Scientist: The surface this binder covers is made of strand, loop and helix, with acidic residues bordering a nonpolar patch. It belongs to a bacterial UPF0033 domain-containing protein, and the binder is a nanobody, numbered sequentially rather than by an antibody scheme.

The target sequence is MTPPIDRASLVPGATVDFEDMGCGDLAIALMDAMKPLQPGQILKVRALDSGAVEDIPAWCRMRGHALLLSPDEQDREHYYIQKGA

The starting nanobody is QVQLQESGGGLVQAGDSLRLSCAASGRTSSLKTYGWFRQAPGKEREFVAGIRWDDGRTHYADFVKGRFTISRDNVKNTVYLQMNSLKPEDTAVYYCAATYVTDPVREERFYAYWGQGTQVTVSS

Predicted starting complex, target first:
């Protein structure tokens, strides 16, 4: 059993707010936002577009990043993405 | 999709003031931090000042020491750099930049969009 991730222990290397940015622009913006981070650093992303719930996990798998947290009951708007190698 | 256009550069005397403008156009709604950078001949580009769009909070490089003020006009979608007490060492190309990042970032690698720059020359 994996212990739940403690949201308070996650320290973002950068925080971005894409608001309701659509899927085409979202992928490009994610690549740009992740570029300055080092492997292991966390990008905190606010994304409100209805497609983000599917698009961000898919993007993370494609790029080899770890999606640590998605929006849930505690935080309805943020994704925490750890940069892969 | 985002265009940043600087204006207001020119030749001035030491001690003068100058105001730079940066007009943002295109898909700007998600841009959360704007900054000014400068690059003097033979030097690396360096951070000058930044402003968080939503609440107007500012951050400055140490060398500014209150001489420069960054501000914004929400209606005109424009960022300004008021430069007072100019010195010859302030001579540089000044660049406007913007990013999705909400943190008070100073490193150019965090800025996704850049203007073409405007020359400021301060003669002694």
């Amino acid at each position: 059993m994996t212990p739940p991730i403690d949201r308070a222990s996650l320290v973002p290397g950068a925080t971005v707010d894409f608001e309701d940015m659509g899927c085409g622009d979202l992928a490009i913006a994610l690549m740009d936002a992740m570029k300055p981070l080092q492997p292991g650093q966390i990008l905190k992303v606010r994304a409100l577009d209805s497609g983000a719930v599917e698009d961000i996990p898919a993007w993370c798998r494609m790029r080899g990043h770890a999606l640590l947290l998605s929006p849930d009951e505690q935080d309805r708007e943020h994704y925490y993405i750890q940069k892969g190698a | 999709q985002v265009q940043l256009q600087e204006s207001g550069g020119g030749l001035v005397q030491a001690g003068d003031s100058l105001r730079l403008s940066c007009a943002a156009s295109g898909r700007t709604s998600s841009l959360k931090t704007y900054g000014w950078f400068r690059q003097a001949p033979g030097k690396e580009r360096e951070f000058v000042a930044g402003i968080r769009w939503d609440d107007g909070r500012t951050h400055y490089a140490d060398f500014v020491k209150g001489r420069f003020t960054i501000s914004r006009d929400n209606v005109k979608n424009t960022v300004y750099l008021q430069m007072n007490s100019l010195k010859p060492e302030d001579t540089a190309v000044y660049y406007c930049a913007a990013t999705y990042v909400t943190d008070p970032v100073r490193e150019e690698r965090f800025y996704a969009y850049w203007g073409q720059g405007t020359q400021v020359t301060v003669s002694s």

Colleague: Its CDR1 faces the target's acidic D17, E19 and D25, while CDR3 runs along the strand around T15 and reaches P36. All structures and outcomes here are computed, not measured, so even a plausible effect on binding is only a prediction.

Scientist: What does P104N do in the nanobody's CDR3?

Colleague: It is predicted to be tolerated, with essentially no change. The proline makes no lasting contact, whereas asparagine hydrogen-bonds to the backbone of target G13. Binder D103 also engages A14 and T15 more, but V101 leaves A14, so gains and losses may cancel. The starting design remains the baseline, our running best.

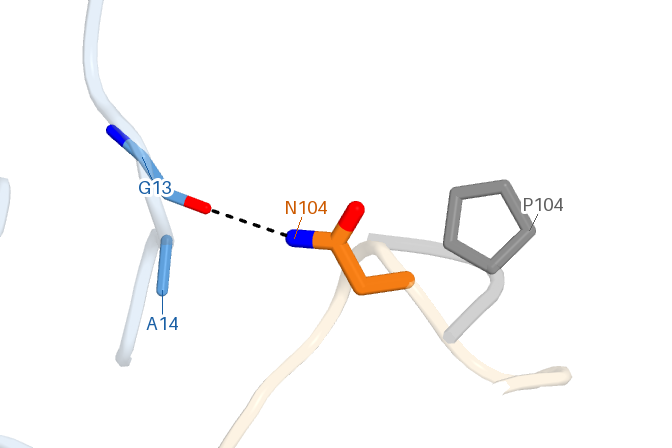
P104N near target G13 and A14, with the old side chain gray, the new one orange and target residues blue. Each close-up shows one of several predicted models, with close polar atoms joined by dashes; a bond that most other predictions lack is treated as absent in the text.

Scientist: And F110M, later in the same loop?

Colleague: Predicted affinity is lower. Both side chains rest against target P36, so the contacts alone don't explain it. A flat aromatic face may suit the proline ring better than a flexible methionine does.

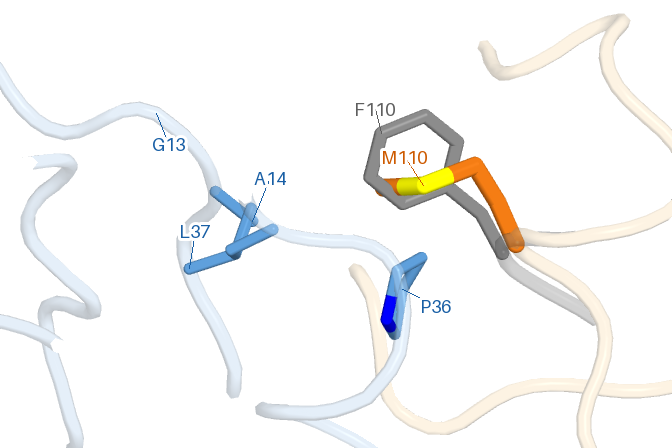
F110M with target G13, A14, P36 and L37.

Scientist: How does K32Y+R109M fare, with one substitution in CDR1 and one in CDR3?

Colleague: It is strongly disfavored by the calculation, which finds no reliable binding arrangement. In the baseline, K32 lies against target D17 and forms a salt bridge with E19, while R109 touches P36 and hydrogen-bonds to its backbone. Neither replacement is charged, and I can't tell which loss matters more.

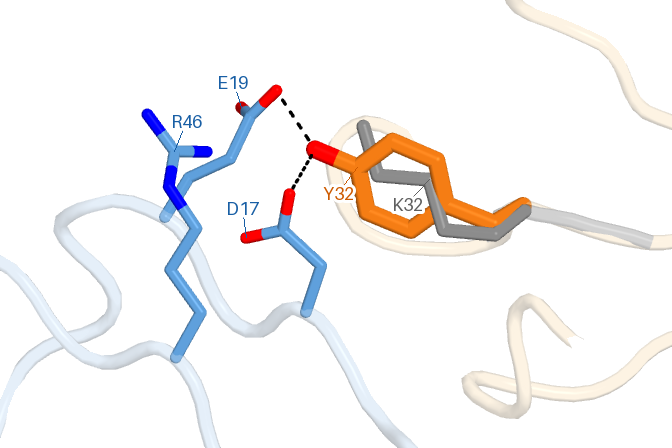
K32Y beside target D17, E19 and R46.

Scientist: What about F110S?

Colleague: Predicted affinity is much lower, and the nanobody can no longer be placed with confidence. Serine is small and polar, so it presumably cannot cover target P36 as phenylalanine does.

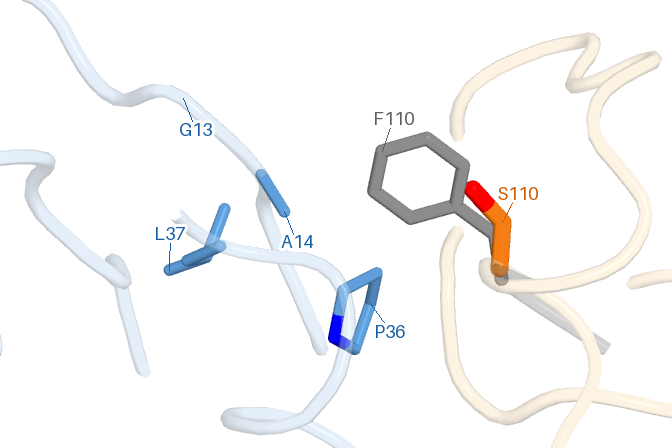
F110S with target G13, A14, P36 and L37.

Scientist: What happens with R27Y in CDR1?

Colleague: That is predicted to be damaging. Arginine lies against D25 on the target's helix and forms a salt bridge with it, whereas the neutral tyrosine finds no stable partner. Losing the charge pair is the likely cost. Target A14 also trades its contact with binder V101 for one with D103.

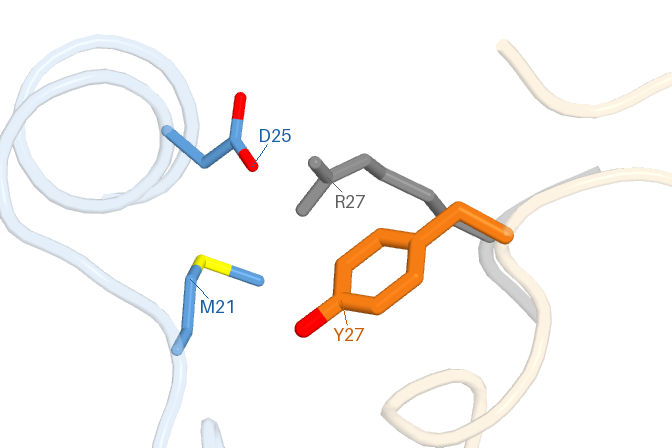
R27Y near target M21 and D25.

Scientist: How about Y100D in CDR3?

Colleague: Predicted affinity is far lower, with no dependable model of the complex. The tyrosine sits against target V16, F18, M21 and A29, a nonpolar patch between strand and helix. Aspartate probably covers too little of it and brings a charge that is costly to remove from water.

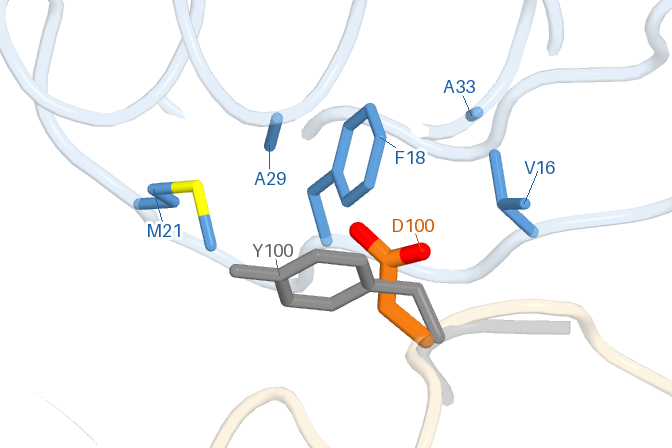
Y100D laid onto the earlier design's pose, with target V16, F18, M21, A29 and A33.

Scientist: And V101L, next door?

Colleague: The calculation disfavors it. Leucine touches target A14 just as valine does, while binder R109 stops resting against P36. The added carbon seems to buy no new surface, and the baseline stands.

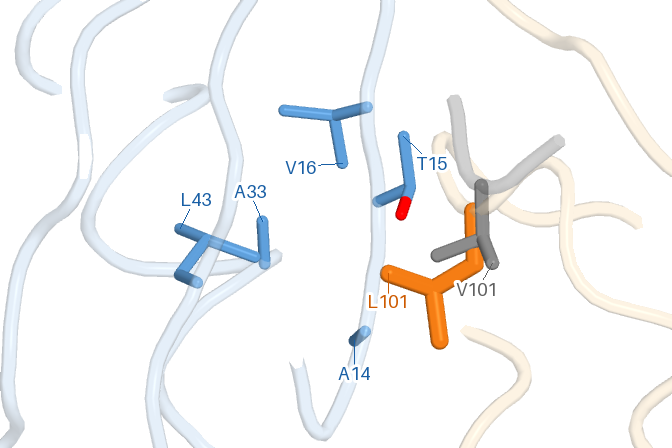
V101L among target A14, T15, V16, A33 and L43.

Scientist: What does V101F do?

Colleague: Predicted affinity is higher, and this design becomes the baseline. Where valine reaches only target A14, phenylalanine also meets V16, A33, P36 and L37. The ring appears to span a hydrophobic hollow that valine and leucine leave unfilled. Binder Y100 gains a backbone-to-backbone hydrogen bond with target D17, though R27 sits less closely against D25.

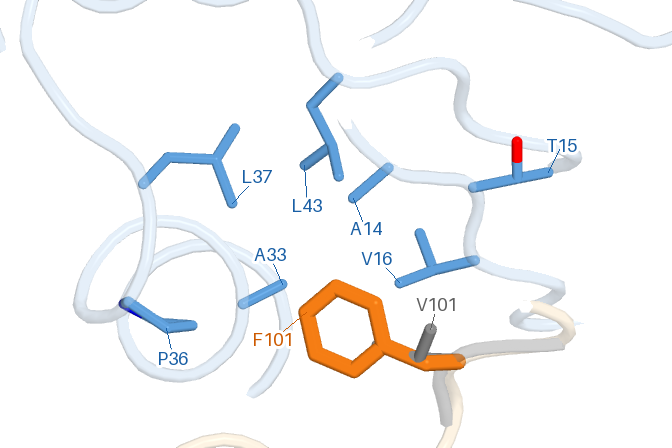
V101F among target A14, T15, V16, A33, P36, L37 and L43.

Scientist: With F101 in place, how does Y100E do?

Colleague: It is predicted to be severely damaging. Tyrosine's contacts with target V16, F18 and A29 disappear, as does the backbone bond to D17, and glutamate holds on to nothing. Binder R27 and K32 lose their salt bridges to D25 and D17, although F110 picks up L37. As with aspartate, an acid seems ill suited to a nonpolar patch ringed by other acids.

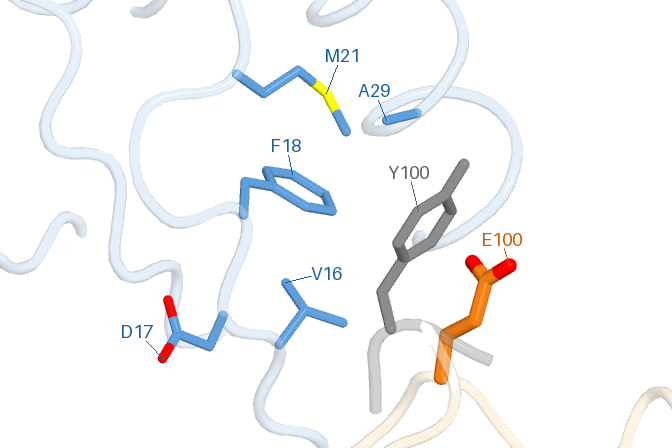
Y100E with target V16, D17, F18, M21 and A29.

Scientist: What about T102I+D103Y+V105S, all in CDR3?

Colleague: The calculation strongly disfavors the combination and settles on no trustworthy complex. In the baseline, T102 pairs backbone to backbone with target T15, and D103 touches A14 and T15 while hydrogen-bonding to the T15 backbone. V105 has no regular partner. A bulky tyrosine could upset this pairing, but the substitutions aren't separated here.

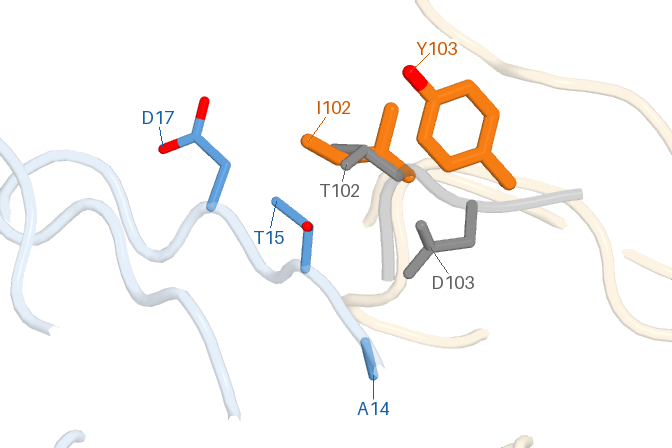
T102I and D103Y beside target A14, T15 and D17.

Scientist: And F101I?

Colleague: Predicted affinity is lower. Of the ring's partners on the target, isoleucine keeps only V16. The K32 salt bridge and the Y100 backbone bond to target D17 go as well. Being hydrophobic seems insufficient here without the ring's reach.

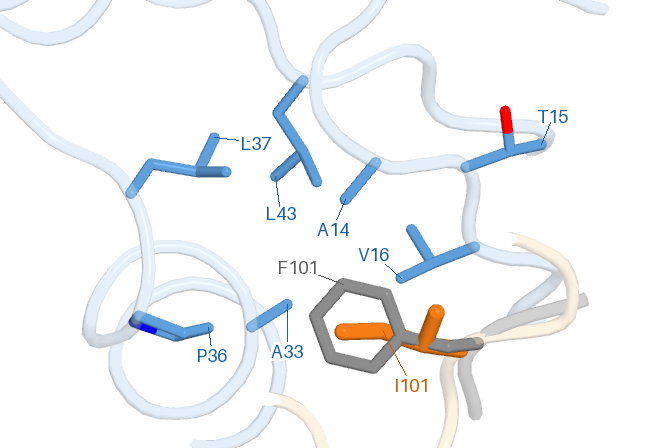
F101I among target A14, T15, V16, A33, P36, L37 and L43.

Scientist: How does F110L compare with the baseline?

Colleague: It is disfavored by the calculation. Leucine still touches target P36, but other contacts shift. Binder Y100 gains D32 and loses V16, F101 gains L43, and K32 loosens its hold on D17 and E19. One reading is that the shape at 110 affects how the whole nanobody sits.

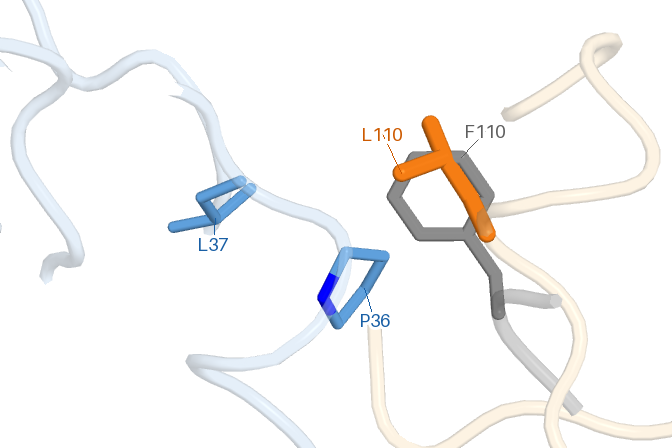
F110L against target P36 and L37.

Scientist: What comes of F101S+T102R+D103P?

Colleague: Predicted affinity is much lower, and the binder's position becomes uncertain. Serine removes the ring from the hollow, arginine adds bulk and charge beside target T15, and proline lacks both aspartate's carboxylate and a backbone NH. Any of these could disrupt the contacts along the target's strand.

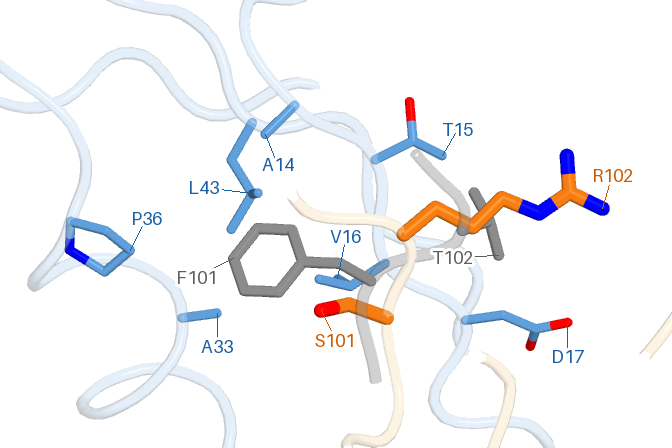
F101S and T102R laid onto the earlier design's pose, with target A14, T15, V16, D17, A33, P36 and L43.

Scientist: And T102I+F110M?

Colleague: That pair is predicted to be tolerated, about level with the baseline, which stays. I102 keeps the backbone bond to target T15, which needs no threonine hydroxyl, and M110 still meets P36. Some K32 and Y100 contacts with D17 and E19 are lost. F110M alone is disfavored in the starting design, so isoleucine or the F101 background may compensate, but the contacts don't show how.

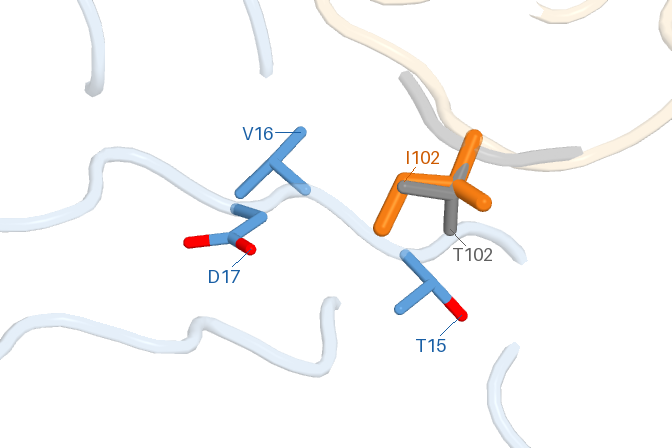
T102I beside target T15, V16 and D17.

Scientist: How does R109Y+F110S fare?

Colleague: It is predicted to be very damaging, and no convincing bound arrangement emerges. Both original side chains lie against target P36. F110S alone has a similar effect in the starting design, so it may be enough to explain this, leaving the tyrosine hard to judge.

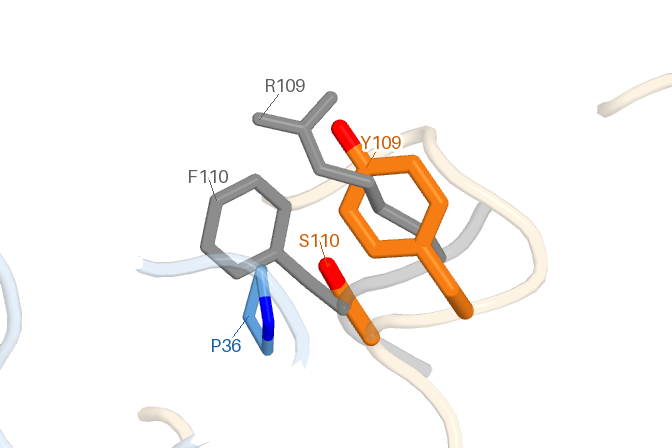
R109Y and F110S near target P36.

Scientist: What about P104N+R109E?

Colleague: The calculation favors it, and both substitutions enter the baseline. Unlike proline, N104 hydrogen-bonds to the backbone of target G13, and binder D103 adds a bond to T15. E109 touches P36 as arginine does, so that contact apparently needs no positive charge, while F101 slips off P36. P104N alone is neutral in the starting design, which hints at a role for glutamate, but the backgrounds differ and the credit stays uncertain.

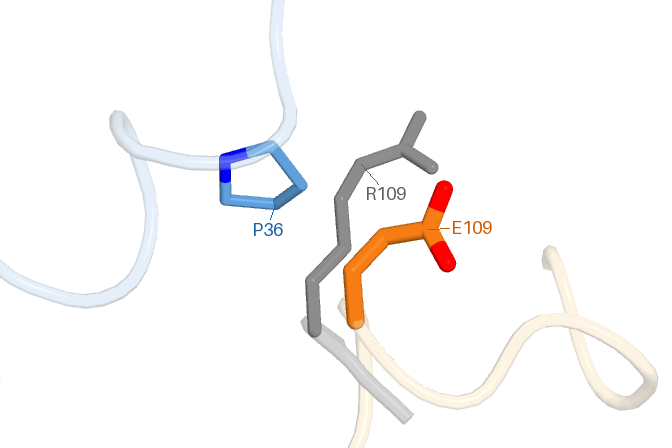
R109E next to target P36.

Scientist: What does R27K+D103T+F110Y do?

Colleague: Predicted affinity is lower, although these are fairly conservative substitutions. K27 keeps the salt bridge with target D25, and Y110 keeps A14 and P36. T103 still bonds to the T15 backbone but lacks aspartate's additional bond to T15 and its contact with A14. Binder N104 lets go of G13 and S30 of F18, while Y100 and F101 gain nonpolar contacts. A thinner polar network may be the cost, though no single substitution can be blamed.

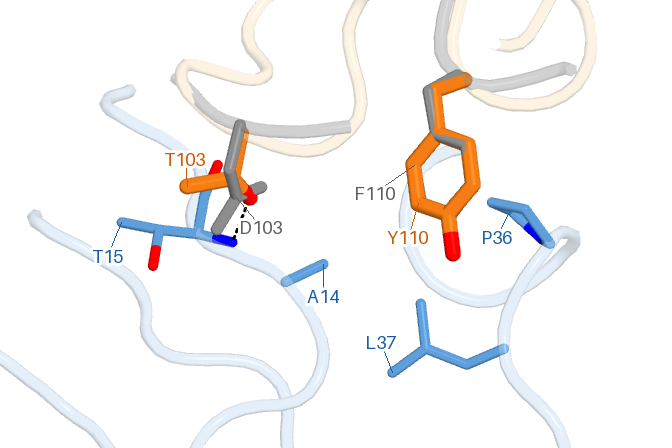
F110Y and D103T with target A14, T15, P36 and L37.

Scientist: And S30N+T33V in CDR1, together with A112F in CDR3?

Colleague: Together they are predicted to be advantageous, giving a new baseline. Where serine rests against target F18, N30 hydrogen-bonds to that residue's backbone and touches E19. Position 33 stays out of contact either way. A112 has no lasting partner, but F112 lies against target F18, A29, D32 and A33. Binder Y100 trades V16 and A29 for M21, F101 gains P36 and L43, and D54 is no longer close to the like-charged D17. The new ring's coverage of the helix is a plausible contributor, though it isn't isolated.

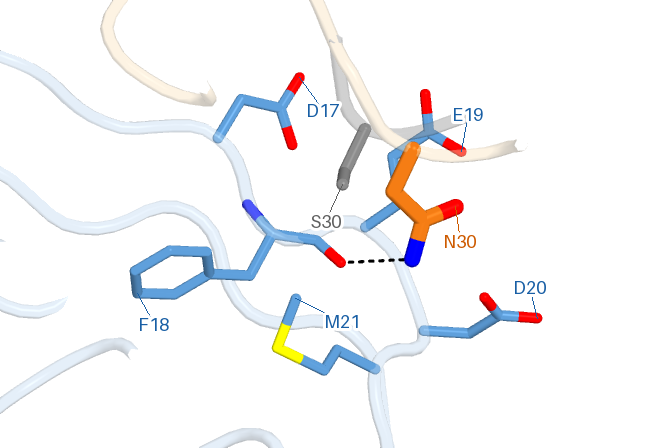
S30N beside target D17, F18, E19, D20 and M21.

Scientist: Which design is best overall?

Colleague: That last one, carrying S30N+T33V+V101F+P104N+R109E+A112F. Its predicted affinity is far higher than the starting design's, and its interface is modelled with confidence.

Its sequence is QVQLQESGGGLVQAGDSLRLSCAASGRTSNLKVYGWFRQAPGKEREFVAGIRWDDGRTHYADFVKGRFTISRDNVKNTVYLQMNSLKPEDTAVYYCAATYFTDNVREEEFYFYWGQGTQVTVSS

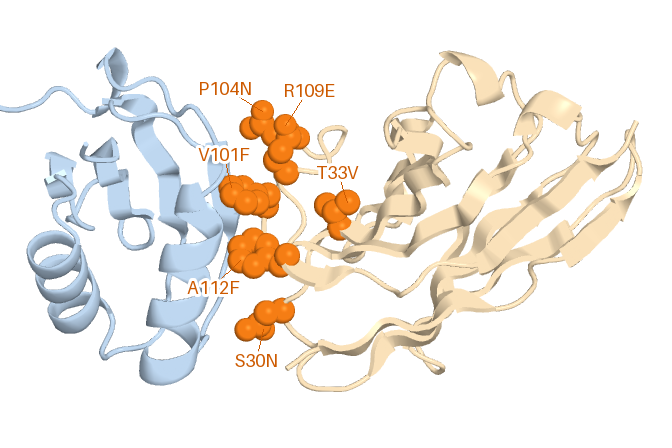
The whole final complex, with the target pale blue, the binder pale orange and side chains that differ from the start as orange spheres.

Scientist: So what does this target want from a binder?

Colleague: The predictions favor aromatic side chains over its nonpolar patch. Binder Y100 covers target F18 and M21, and F101 fills the space among A14, V16, A33 and P36, the clearest gain from one substitution. F110 rests on P36, and F112 reaches the helix, though its support comes only from a combination.

Around that core, they favor polar partners. Binder residues 100 and 102 pair with the target strand through their backbones, while D103, N104 and N30 hydrogen-bond to T15, G13 and F18. A positive side chain at 27 suits target D25, and K32 pairs with D17 and E19, although it is never changed alone.

The predictions argue against acids at 100, aliphatic residues in place of F101, and losing the charge at 27. At 110, serine is especially costly, leucine is disfavored, and methionine is tolerated only in one combination.